The target is a MoaD/ThiS family protein from Syntrophotalea acetylenivorans.

Target sequence: MHNTPNTEVRMFGSLHTIRRKRGLDPRVEMYVLPEGISGYALAHELDLPADKIDRVFINNTACSLDELIRPGDKVAFLSPWRPI

Starting nanobody, numbered sequentially along the chain: QVQLVESGGGSVQAGGSLRLSCAASGSTSSIKSYGWFRQAPGKEREGVAALVPEFGAPYYADSVKGRFTVSLDNAKNTVYLQMNSLKPEDTALYYCAAEVTDGGVSRDPSAYDYWGQGTQVTVSA

Predicted starting complex, target first:
Amino acid sequence: MHNTPNTEVRMFGSLHTIRRKRGLDPRVEMYVLPEGISGYALAHELDLPADKIDRVFINNTACSLDELIRPGDKVAFLSPWRPI
Amino acid sequence: QVQLVESGGGSVQAGGSLRLSCAASGSTSSIKSYGWFRQAPGKEREGVAALVPEFGAPYYADSVKGRFTVSLDNAKNTVYLQMNSLKPEDTALYYCAAEVTDGGVSRDPSAYDYWGQGTQVTVSA
């Protein structure tokens, strides 16, 4: 246990379904370095399919995936709302 | 235990507007997402819009995007569906639904724990 998780990440829609199918929790706590991580890089770390990410919310604010996520942030990745 | 009551349905001509309301009562703090669904005669119930209260994050079916707006009044525990530029194909029984389990916003009706009784919307040509 080298790094204590400091950032909450939740996944919605088809991203939620993908996490469940992989046997993973659609709500995860992660360690983020003080300098932060982009939404793109965090999604890649979680192995989320990029074409299934519609929006990211950082502390309840809709943000670009280029925006930095910092320790203590609450992050939500939202999928497009499609049948599949 | 959550109760949902829809209101605001009615008849309008094509191009008109209606605002549906869904008043939630009971254990409303447990609600993780709201969904608006509709069912036309002879068709399956389909997702129209959804809202994650925590983020105010809306979702829309492609067929209603740009015309419908979902919103929440937390003080009144009431979810709204503003329907503009209505078309005859929007005619349906509209349902409000709530999910309390895990916060996954789904178009699948089986994901929702509580349902209202529905309010009829009829759009004439």

All structures and binding outcomes here were computed, not measured.

## Candidate 1: Gly103Arg

With Gly103Arg, the binder's engagement with the target was predicted to be preserved. Gly103, in the CDR3 loop, had grazed the target's Phe12, and the arginine only brushed its His16. Elsewhere, binder Asp62 gained a salt bridge to target Arg82, and binder Gly104 a backbone hydrogen bond to target Gly13. These brought no clear advantage, and the starting design stayed.

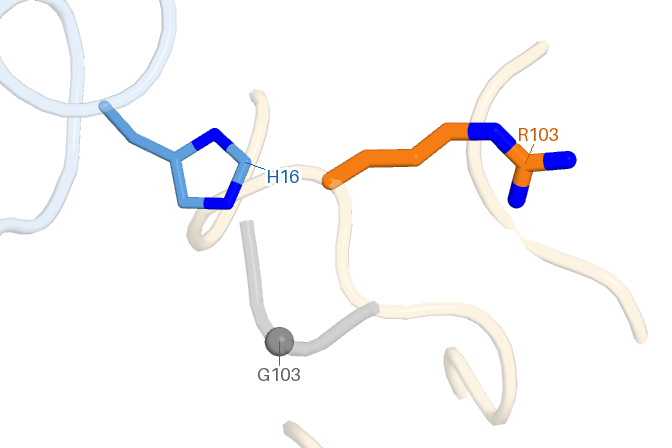
Gly103Arg near target His16, with the old binder laid onto the new pose (old side chain gray, new one orange, target residues blue). Only one of the repeated predictions is pictured each time, with dashes for its possible hydrogen bonds; some don't hold up in repeat predictions, and the text doesn't count them.

## Candidate 2: Tyr59Lys

Predicted binding strength for the Tyr59Lys variant was lower than for the best design so far. Tyr59, in CDR2, had rested against the target's Leu78 and Trp81. With lysine, the binder could not be placed reliably. A flexible, charged side chain probably made a poor partner for that hydrophobic surface.

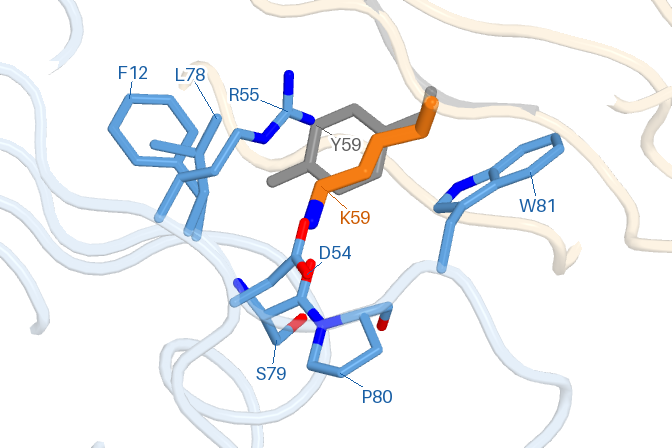
Tyr59Lys laid onto the earlier pose, near target Leu78 and Trp81.

## Candidate 3: Tyr59Ala

The model suggested that Tyr59Ala left affinity lower than before, and the pose was again uncertain. Alanine is nonpolar, but its methyl group presumably could not reach across the target's Leu78 and Trp81. Size therefore seemed to matter here as well as hydrophobicity.

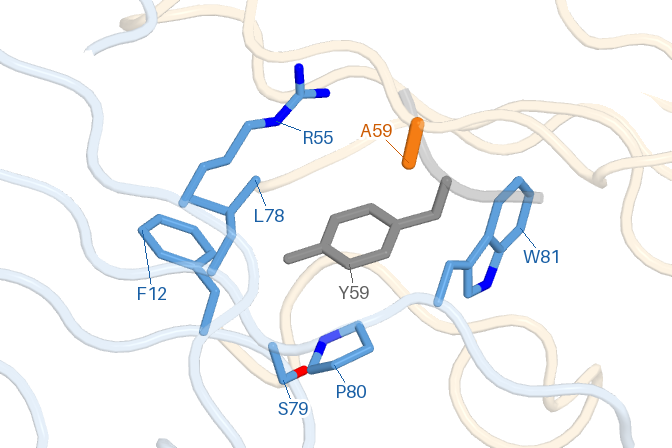
Tyr59Ala near target Leu78 and Trp81.

## Candidate 4: Gly103His

Set against the best design so far, Gly103His was predicted to roughly match it. The histidine traded glycine's faint contact with target Phe12 for an equally faint one with target His16. Binder Glu54 also gained a salt bridge to target Lys74, without evident benefit, and the mutation was not kept.

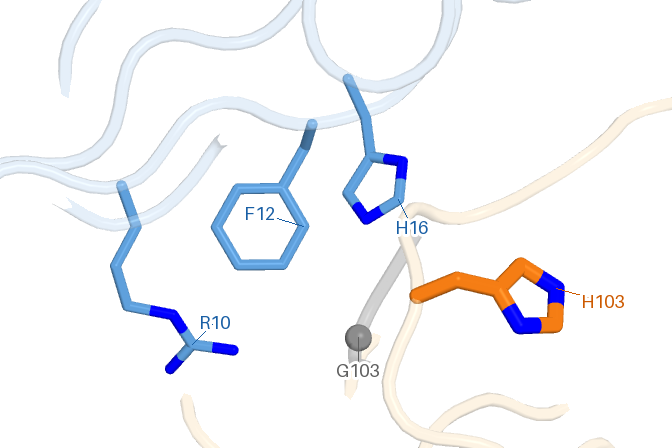
Gly103His near target Arg10, Phe12 and His16.

## Candidate 5: Gly103Asn

When the binder took on Gly103Asn, its predicted engagement was preserved, and the starting design remained in place. The asparagine merely skimmed the target's His16. In this design, position 103 apparently lay at the rim of the interface, where a side chain had little to gain or lose.

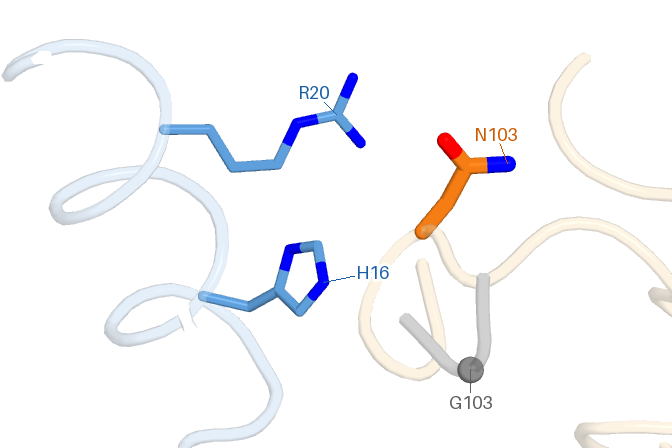
Gly103Asn near target His16 and Arg20, with the old binder laid onto the new pose.

## Candidate 6: Val52Leu, Tyr59Leu and Gly103Thr

For the variant combining Val52Leu, Tyr59Leu and Gly103Thr, computed binding strength seemed level with the best design so far. On the target, the new Leu52 of CDR2 kept valine's contact with Phe12 and also reached Leu78, while Thr103 just grazed His16. Binder Leu59 covered target Leu78 and Trp81 as tyrosine had. This suggested that a sizeable nonpolar group could serve at 59, although the other mutations might have masked a cost. None was carried forward.

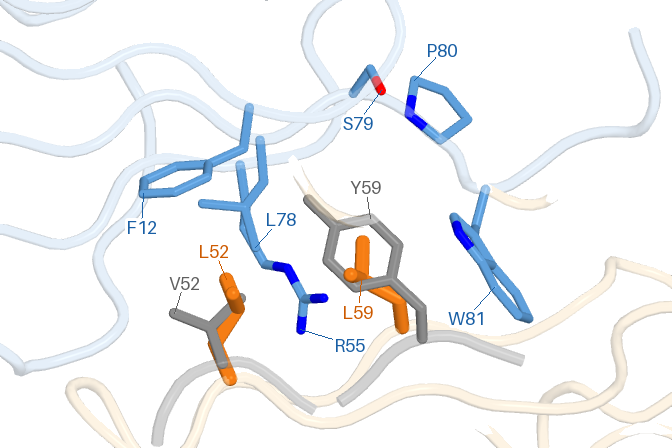
Tyr59Leu and Val52Leu near target Phe12, Leu78 and Trp81.

## Candidate 7: Arg107Phe

According to the model, Arg107Phe lowered affinity. Arg107, in CDR3, had lain along the target's Trp81, Arg82 and Pro83, whereas the phenylalanine variant had no dependable pose. Arginine offers a long, flexible chain and a flat, charged tip that can stack against tryptophan. A rigid ring may have been unable to follow the same stretch of loop.

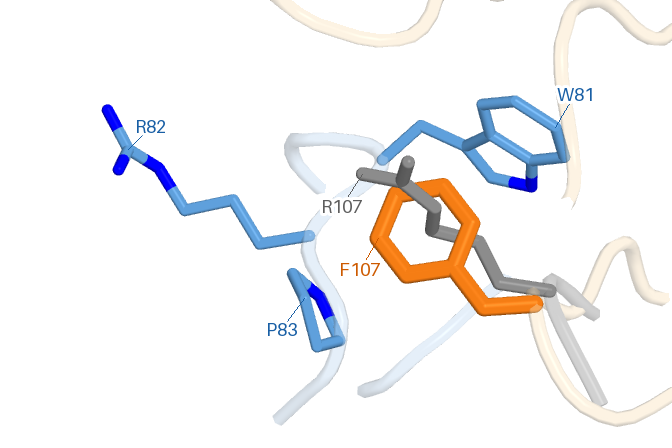
Arg107Phe laid onto the earlier pose, near target Trp81, Arg82 and Pro83.

## Candidate 8: Ala57Asn, Tyr59Ser and Ser106Met

Together, Ala57Asn, Tyr59Ser and Ser106Met were predicted to underperform the best design so far. Binder Ala57, in CDR2, had contacted the target's Phe57, and binder Ser106, in CDR3, had lightly touched its Trp81. The new complex was too uncertain for its contacts to be read. Shrinking Tyr59 was a plausible cause, given the alanine result, but the three effects could not be separated.

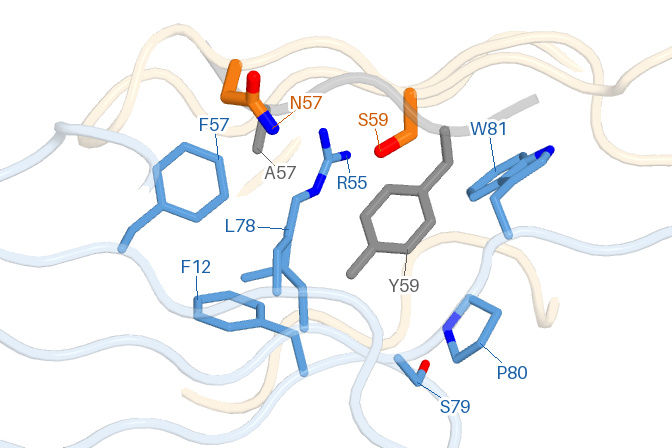
Tyr59Ser and Ala57Asn near target Phe57, Leu78 and Trp81.

## Candidate 9: Gly103Ser

Gly103Ser was expected to preserve the binder's engagement. The serine settled against the target's His16 and hydrogen-bonded to it through the backbone, but binder Val52 lost its contact with target Phe12. Gain and loss may have cancelled, and the starting design was retained.

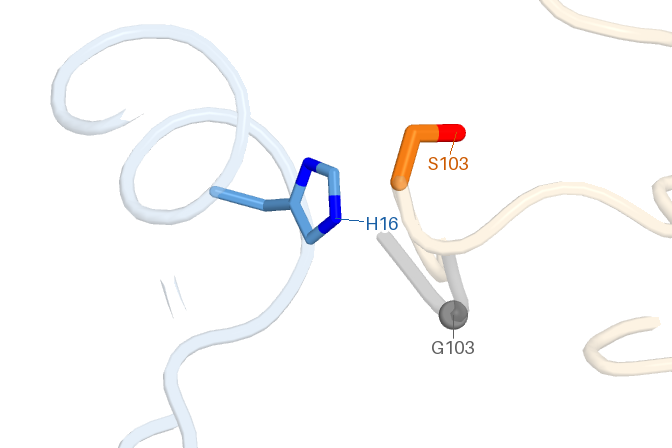
Gly103Ser near target His16, with the old binder laid onto the new pose.

## Candidate 10: Pro53Val, Ala57Tyr and Val105Ile

With Pro53Val, Ala57Tyr and Val105Ile, predicted binding strength was far higher than for the best design so far, and all three were carried forward.

Binder Ala57 had reached only the target's Phe57. Tyrosine spread over the target's Arg55, Phe57 and Leu78 and hydrogen-bonded to its Asp54, pairing a broad ring with a polar tip. In CDR3, Val105 had leaned on target Trp81, whereas the longer isoleucine met target Phe12, Gly13 and Leu78. Position 53, in CDR2, made no lasting contact with either side chain.

The neighbours adjusted too. Binder Phe55 reached target Leu78, binder Tyr59 reached target Pro80, and the backbone of binder Ser106 hydrogen-bonded to target Trp81. Binder Val52 left target Phe12, and binder Pro58 lost its backbone hydrogen bond to target Arg55. Fuller coverage of the hydrophobic surface probably explained the gain, though this candidate alone could not assign the credit.

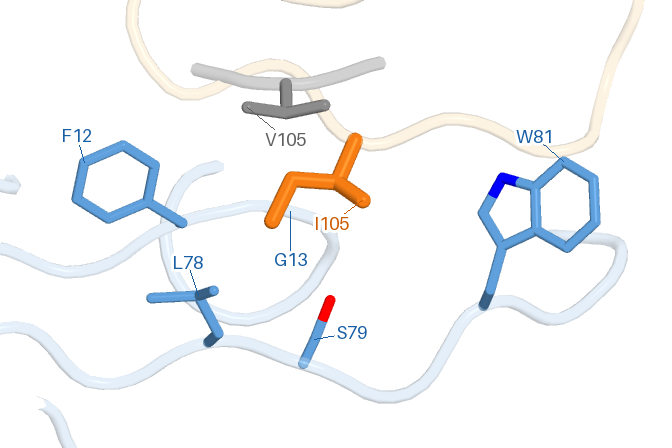
Val105Ile near target Phe12, Gly13, Leu78 and Trp81.

## Candidate 11: Glu54Tyr, Ile105Met and Tyr112Asn

The model suggested that Glu54Tyr, Ile105Met and Tyr112Asn left affinity far lower than before. In CDR2, Tyr54 lay against the target's Arg10 and Phe12 but could not replace glutamate's salt bridge to Arg10. In CDR3, Met105 kept target Phe12 and Gly13 but missed Leu78, and Asn112 gave up a slight contact with target Trp81. Binder Tyr57 also lost its hydrogen bond to target Asp54, and binder Arg107 slipped off target Pro83. No single loss could be blamed.

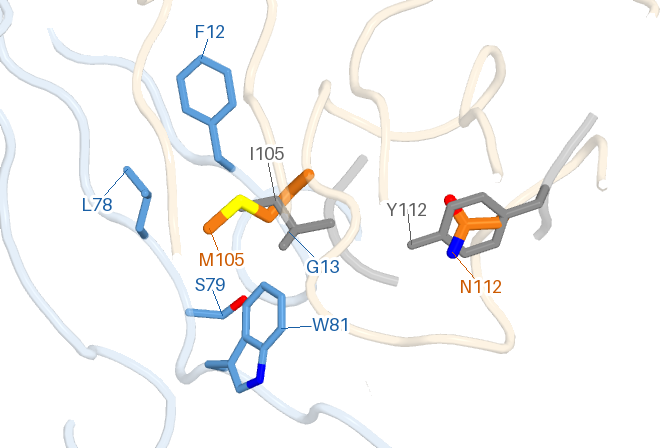
Ile105Met and Tyr112Asn near target Phe12, Gly13, Leu78 and Trp81.

## Candidate 12: Tyr57Asn

Compared with the best design so far, Tyr57Asn was predicted to fall far short. Asparagine still touched the target's Phe57 but lost its Asp54, Arg55 and Leu78. Farther away, binder Tyr59 left target Pro80, and the backbones of binder Asp102 and Gly103 lost hydrogen bonds to target His16 and Gly13, respectively, although Asp102 now rested against His16. The tyrosine thus appeared to steady both binding loops.

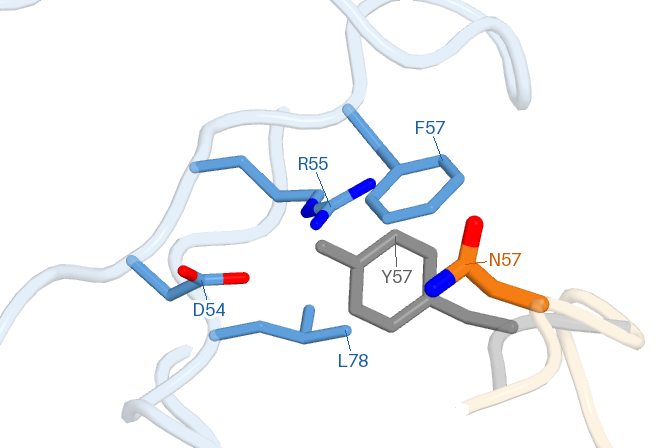
Tyr57Asn near target Asp54, Arg55, Phe57 and Leu78.

## Candidate 13: Glu99Ile

Once the binder took on Glu99Ile, its predicted engagement was enhanced, and this became the best design so far. Neither side chain at this CDR3 position touched the target consistently. Nearby, binder Asp102 switched from its backbone to its side chain in hydrogen-bonding to target His16. Isoleucine may have altered how the loop sat, but the contacts did not clearly explain the gain.

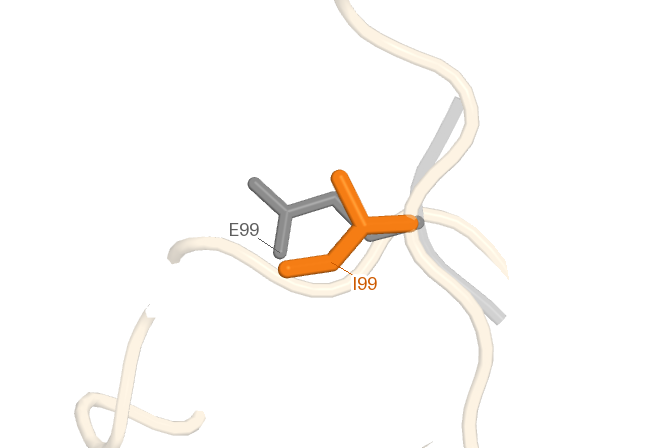
Glu99Ile, with no target residue close enough to be drawn.

## Candidate 14: Tyr57Ser

Binding strength for the Tyr57Ser variant was computed to be lower than for the best design so far. Serine kept contact with the target's Phe57 and hydrogen-bonded to its Arg55, which also gained contacts with binder Pro58 and Tyr59. However, serine reached neither Asp54 nor Leu78 on the target. Binder Asp102 also lost its bond to target His16, and binder Ile105 left target Gly13. As with asparagine, a small polar group seemed unable to replace the ring.

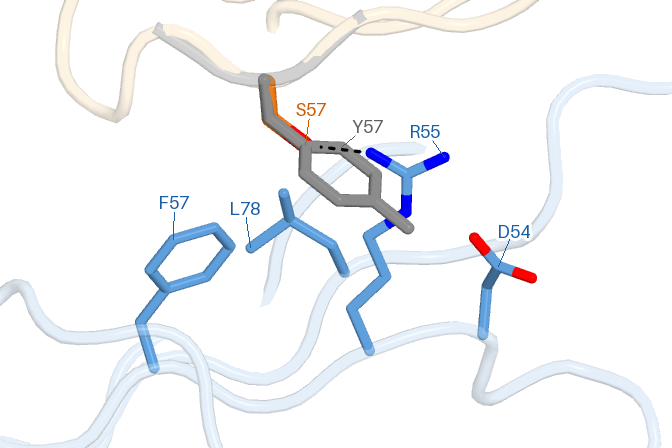
Tyr57Ser near target Asp54, Arg55, Phe57 and Leu78.

## Candidate 15: Glu54Arg

The model indicated that Glu54Arg reduced affinity. The new arginine still contacted the target's Arg10, but two positive charges now sat where a salt bridge had been. Binder Asp102 also lost its hydrogen bond to target His16. Both this result and the Tyr54 combination were consistent with a preference for an acidic side chain here.

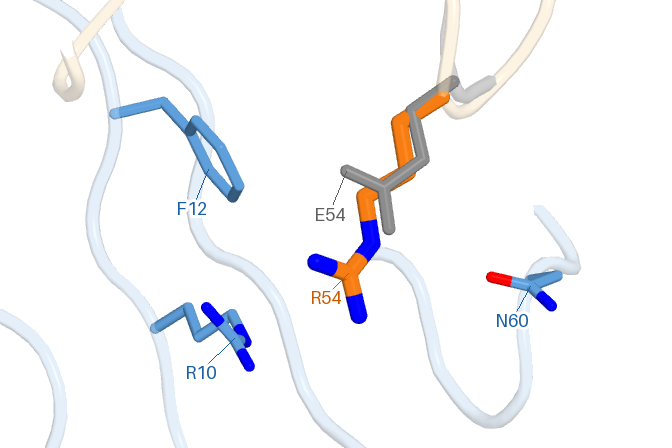
Glu54Arg near target Arg10, Phe12 and Asn60.

## Candidate 16: Ile105Val

The reversion Ile105Val was predicted to underperform the best design so far. Isoleucine had fitted against the target's Phe12, Gly13 and Leu78, while valine only brushed its Gly13 and Trp81. Binder Val52 regained target Phe12, and binder Asp102 returned to bonding target His16 through its backbone. Isoleucine's extra carbon probably filled space that valine left open, suggesting that it had contributed to the gain in candidate 10.

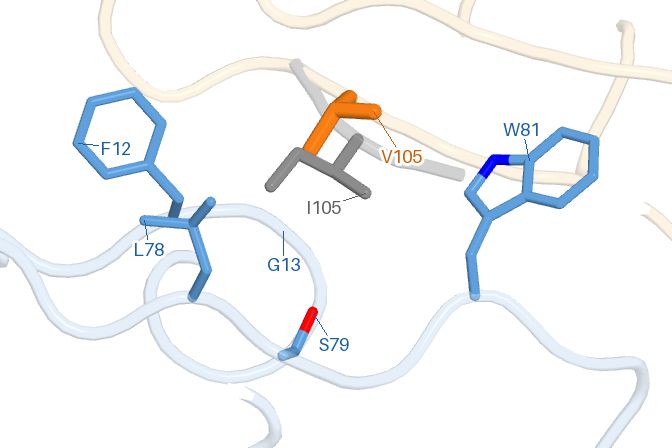
Ile105Val near target Phe12, Gly13, Leu78 and Trp81.

## Candidate 17: Gly103Arg

Introduced into the current design, Gly103Arg was predicted to enhance engagement, and it was kept. Arginine preserved glycine's backbone hydrogen bond to the target's Gly13 and also lay against Gly13 and His16. Binder Ile105 shifted from target Gly13 and Leu78 to Trp81, keeping Phe12.

The same mutation had been neutral in candidate 1. The intervening changes had probably positioned CDR3 so that the long side chain could make useful contact. A mutation's value can depend on the design that receives it.

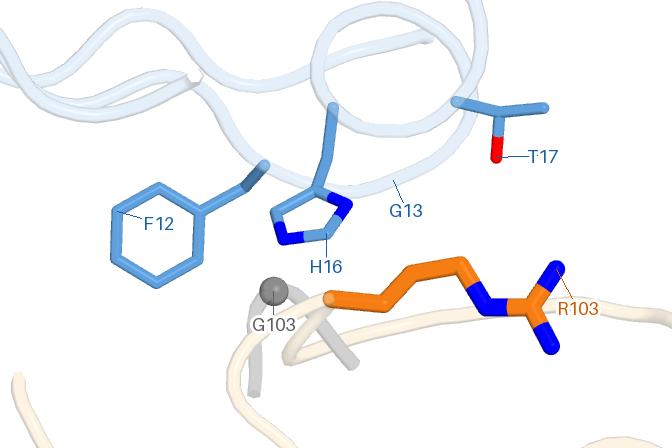
Gly103Arg near target Phe12, Gly13, His16 and Thr17.

## Candidate 18: Tyr57Ala, Arg103Gly and Ile105Gly

For the variant carrying Tyr57Ala, Arg103Gly and Ile105Gly, predicted binding strength was far lower than for the best design so far, and no reliable pose emerged. The mutations removed side chains that had covered much of the target's site, from Phe12 and His16 to Phe57, Leu78 and Trp81. Too little complementary surface probably remained, though each mutation's share was unknown.

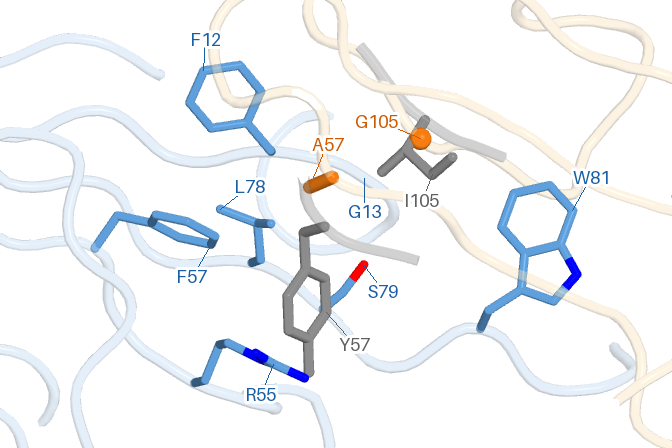
Tyr57Ala and Ile105Gly near target Phe12, Phe57, Leu78 and Trp81.

## What the predictions favored

Candidate 17 was the best design overall, carrying Pro53Val, Ala57Tyr, Glu99Ile, Gly103Arg and Val105Ile. Its interface was modelled with confidence, and its predicted binding was far stronger than the starting design's.

Final sequence: QVQLVESGGGSVQAGGSLRLSCAASGSTSSIKSYGWFRQAPGKEREGVAALVVEFGYPYYADSVKGRFTVSLDNAKNTVYLQMNSLKPEDTALYYCAAIVTDRGISRDPSAYDYWGQGTQVTVSA

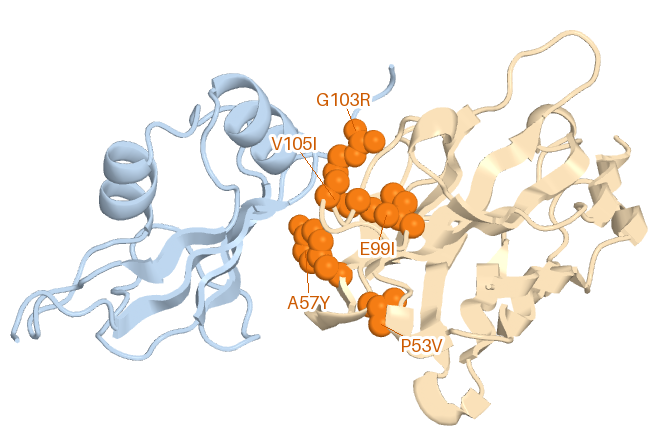
The final complex, with the target pale blue, the binder pale orange and side chains that differ from the start as orange spheres.

The predictions favored broad, largely nonpolar coverage of the target's Phe12, Phe57, Leu78 and Trp81. In CDR2, that meant tyrosine at 57, which also hydrogen-bonded to target Asp54, and a large hydrophobic residue at 59, where tyrosine met target Pro80 and Trp81 and bonded to the Ser79 backbone. Binder Phe55 and Ala50 added to this coverage but were never varied. In CDR3, isoleucine was preferred to valine at 105.

Around that core, the model favored glutamate at binder position 54, opposite target Arg10, and arginine at 107, along target Trp81 to Pro83. Arginine at 103, beside target Gly13 and His16, and isoleucine at 99, away from the target, each helped in the later designs.

The changes to avoid, by these predictions, were small side chains at 57, 59 or 105, lysine at 59, phenylalanine at 107, and a positive charge facing the target's Arg10.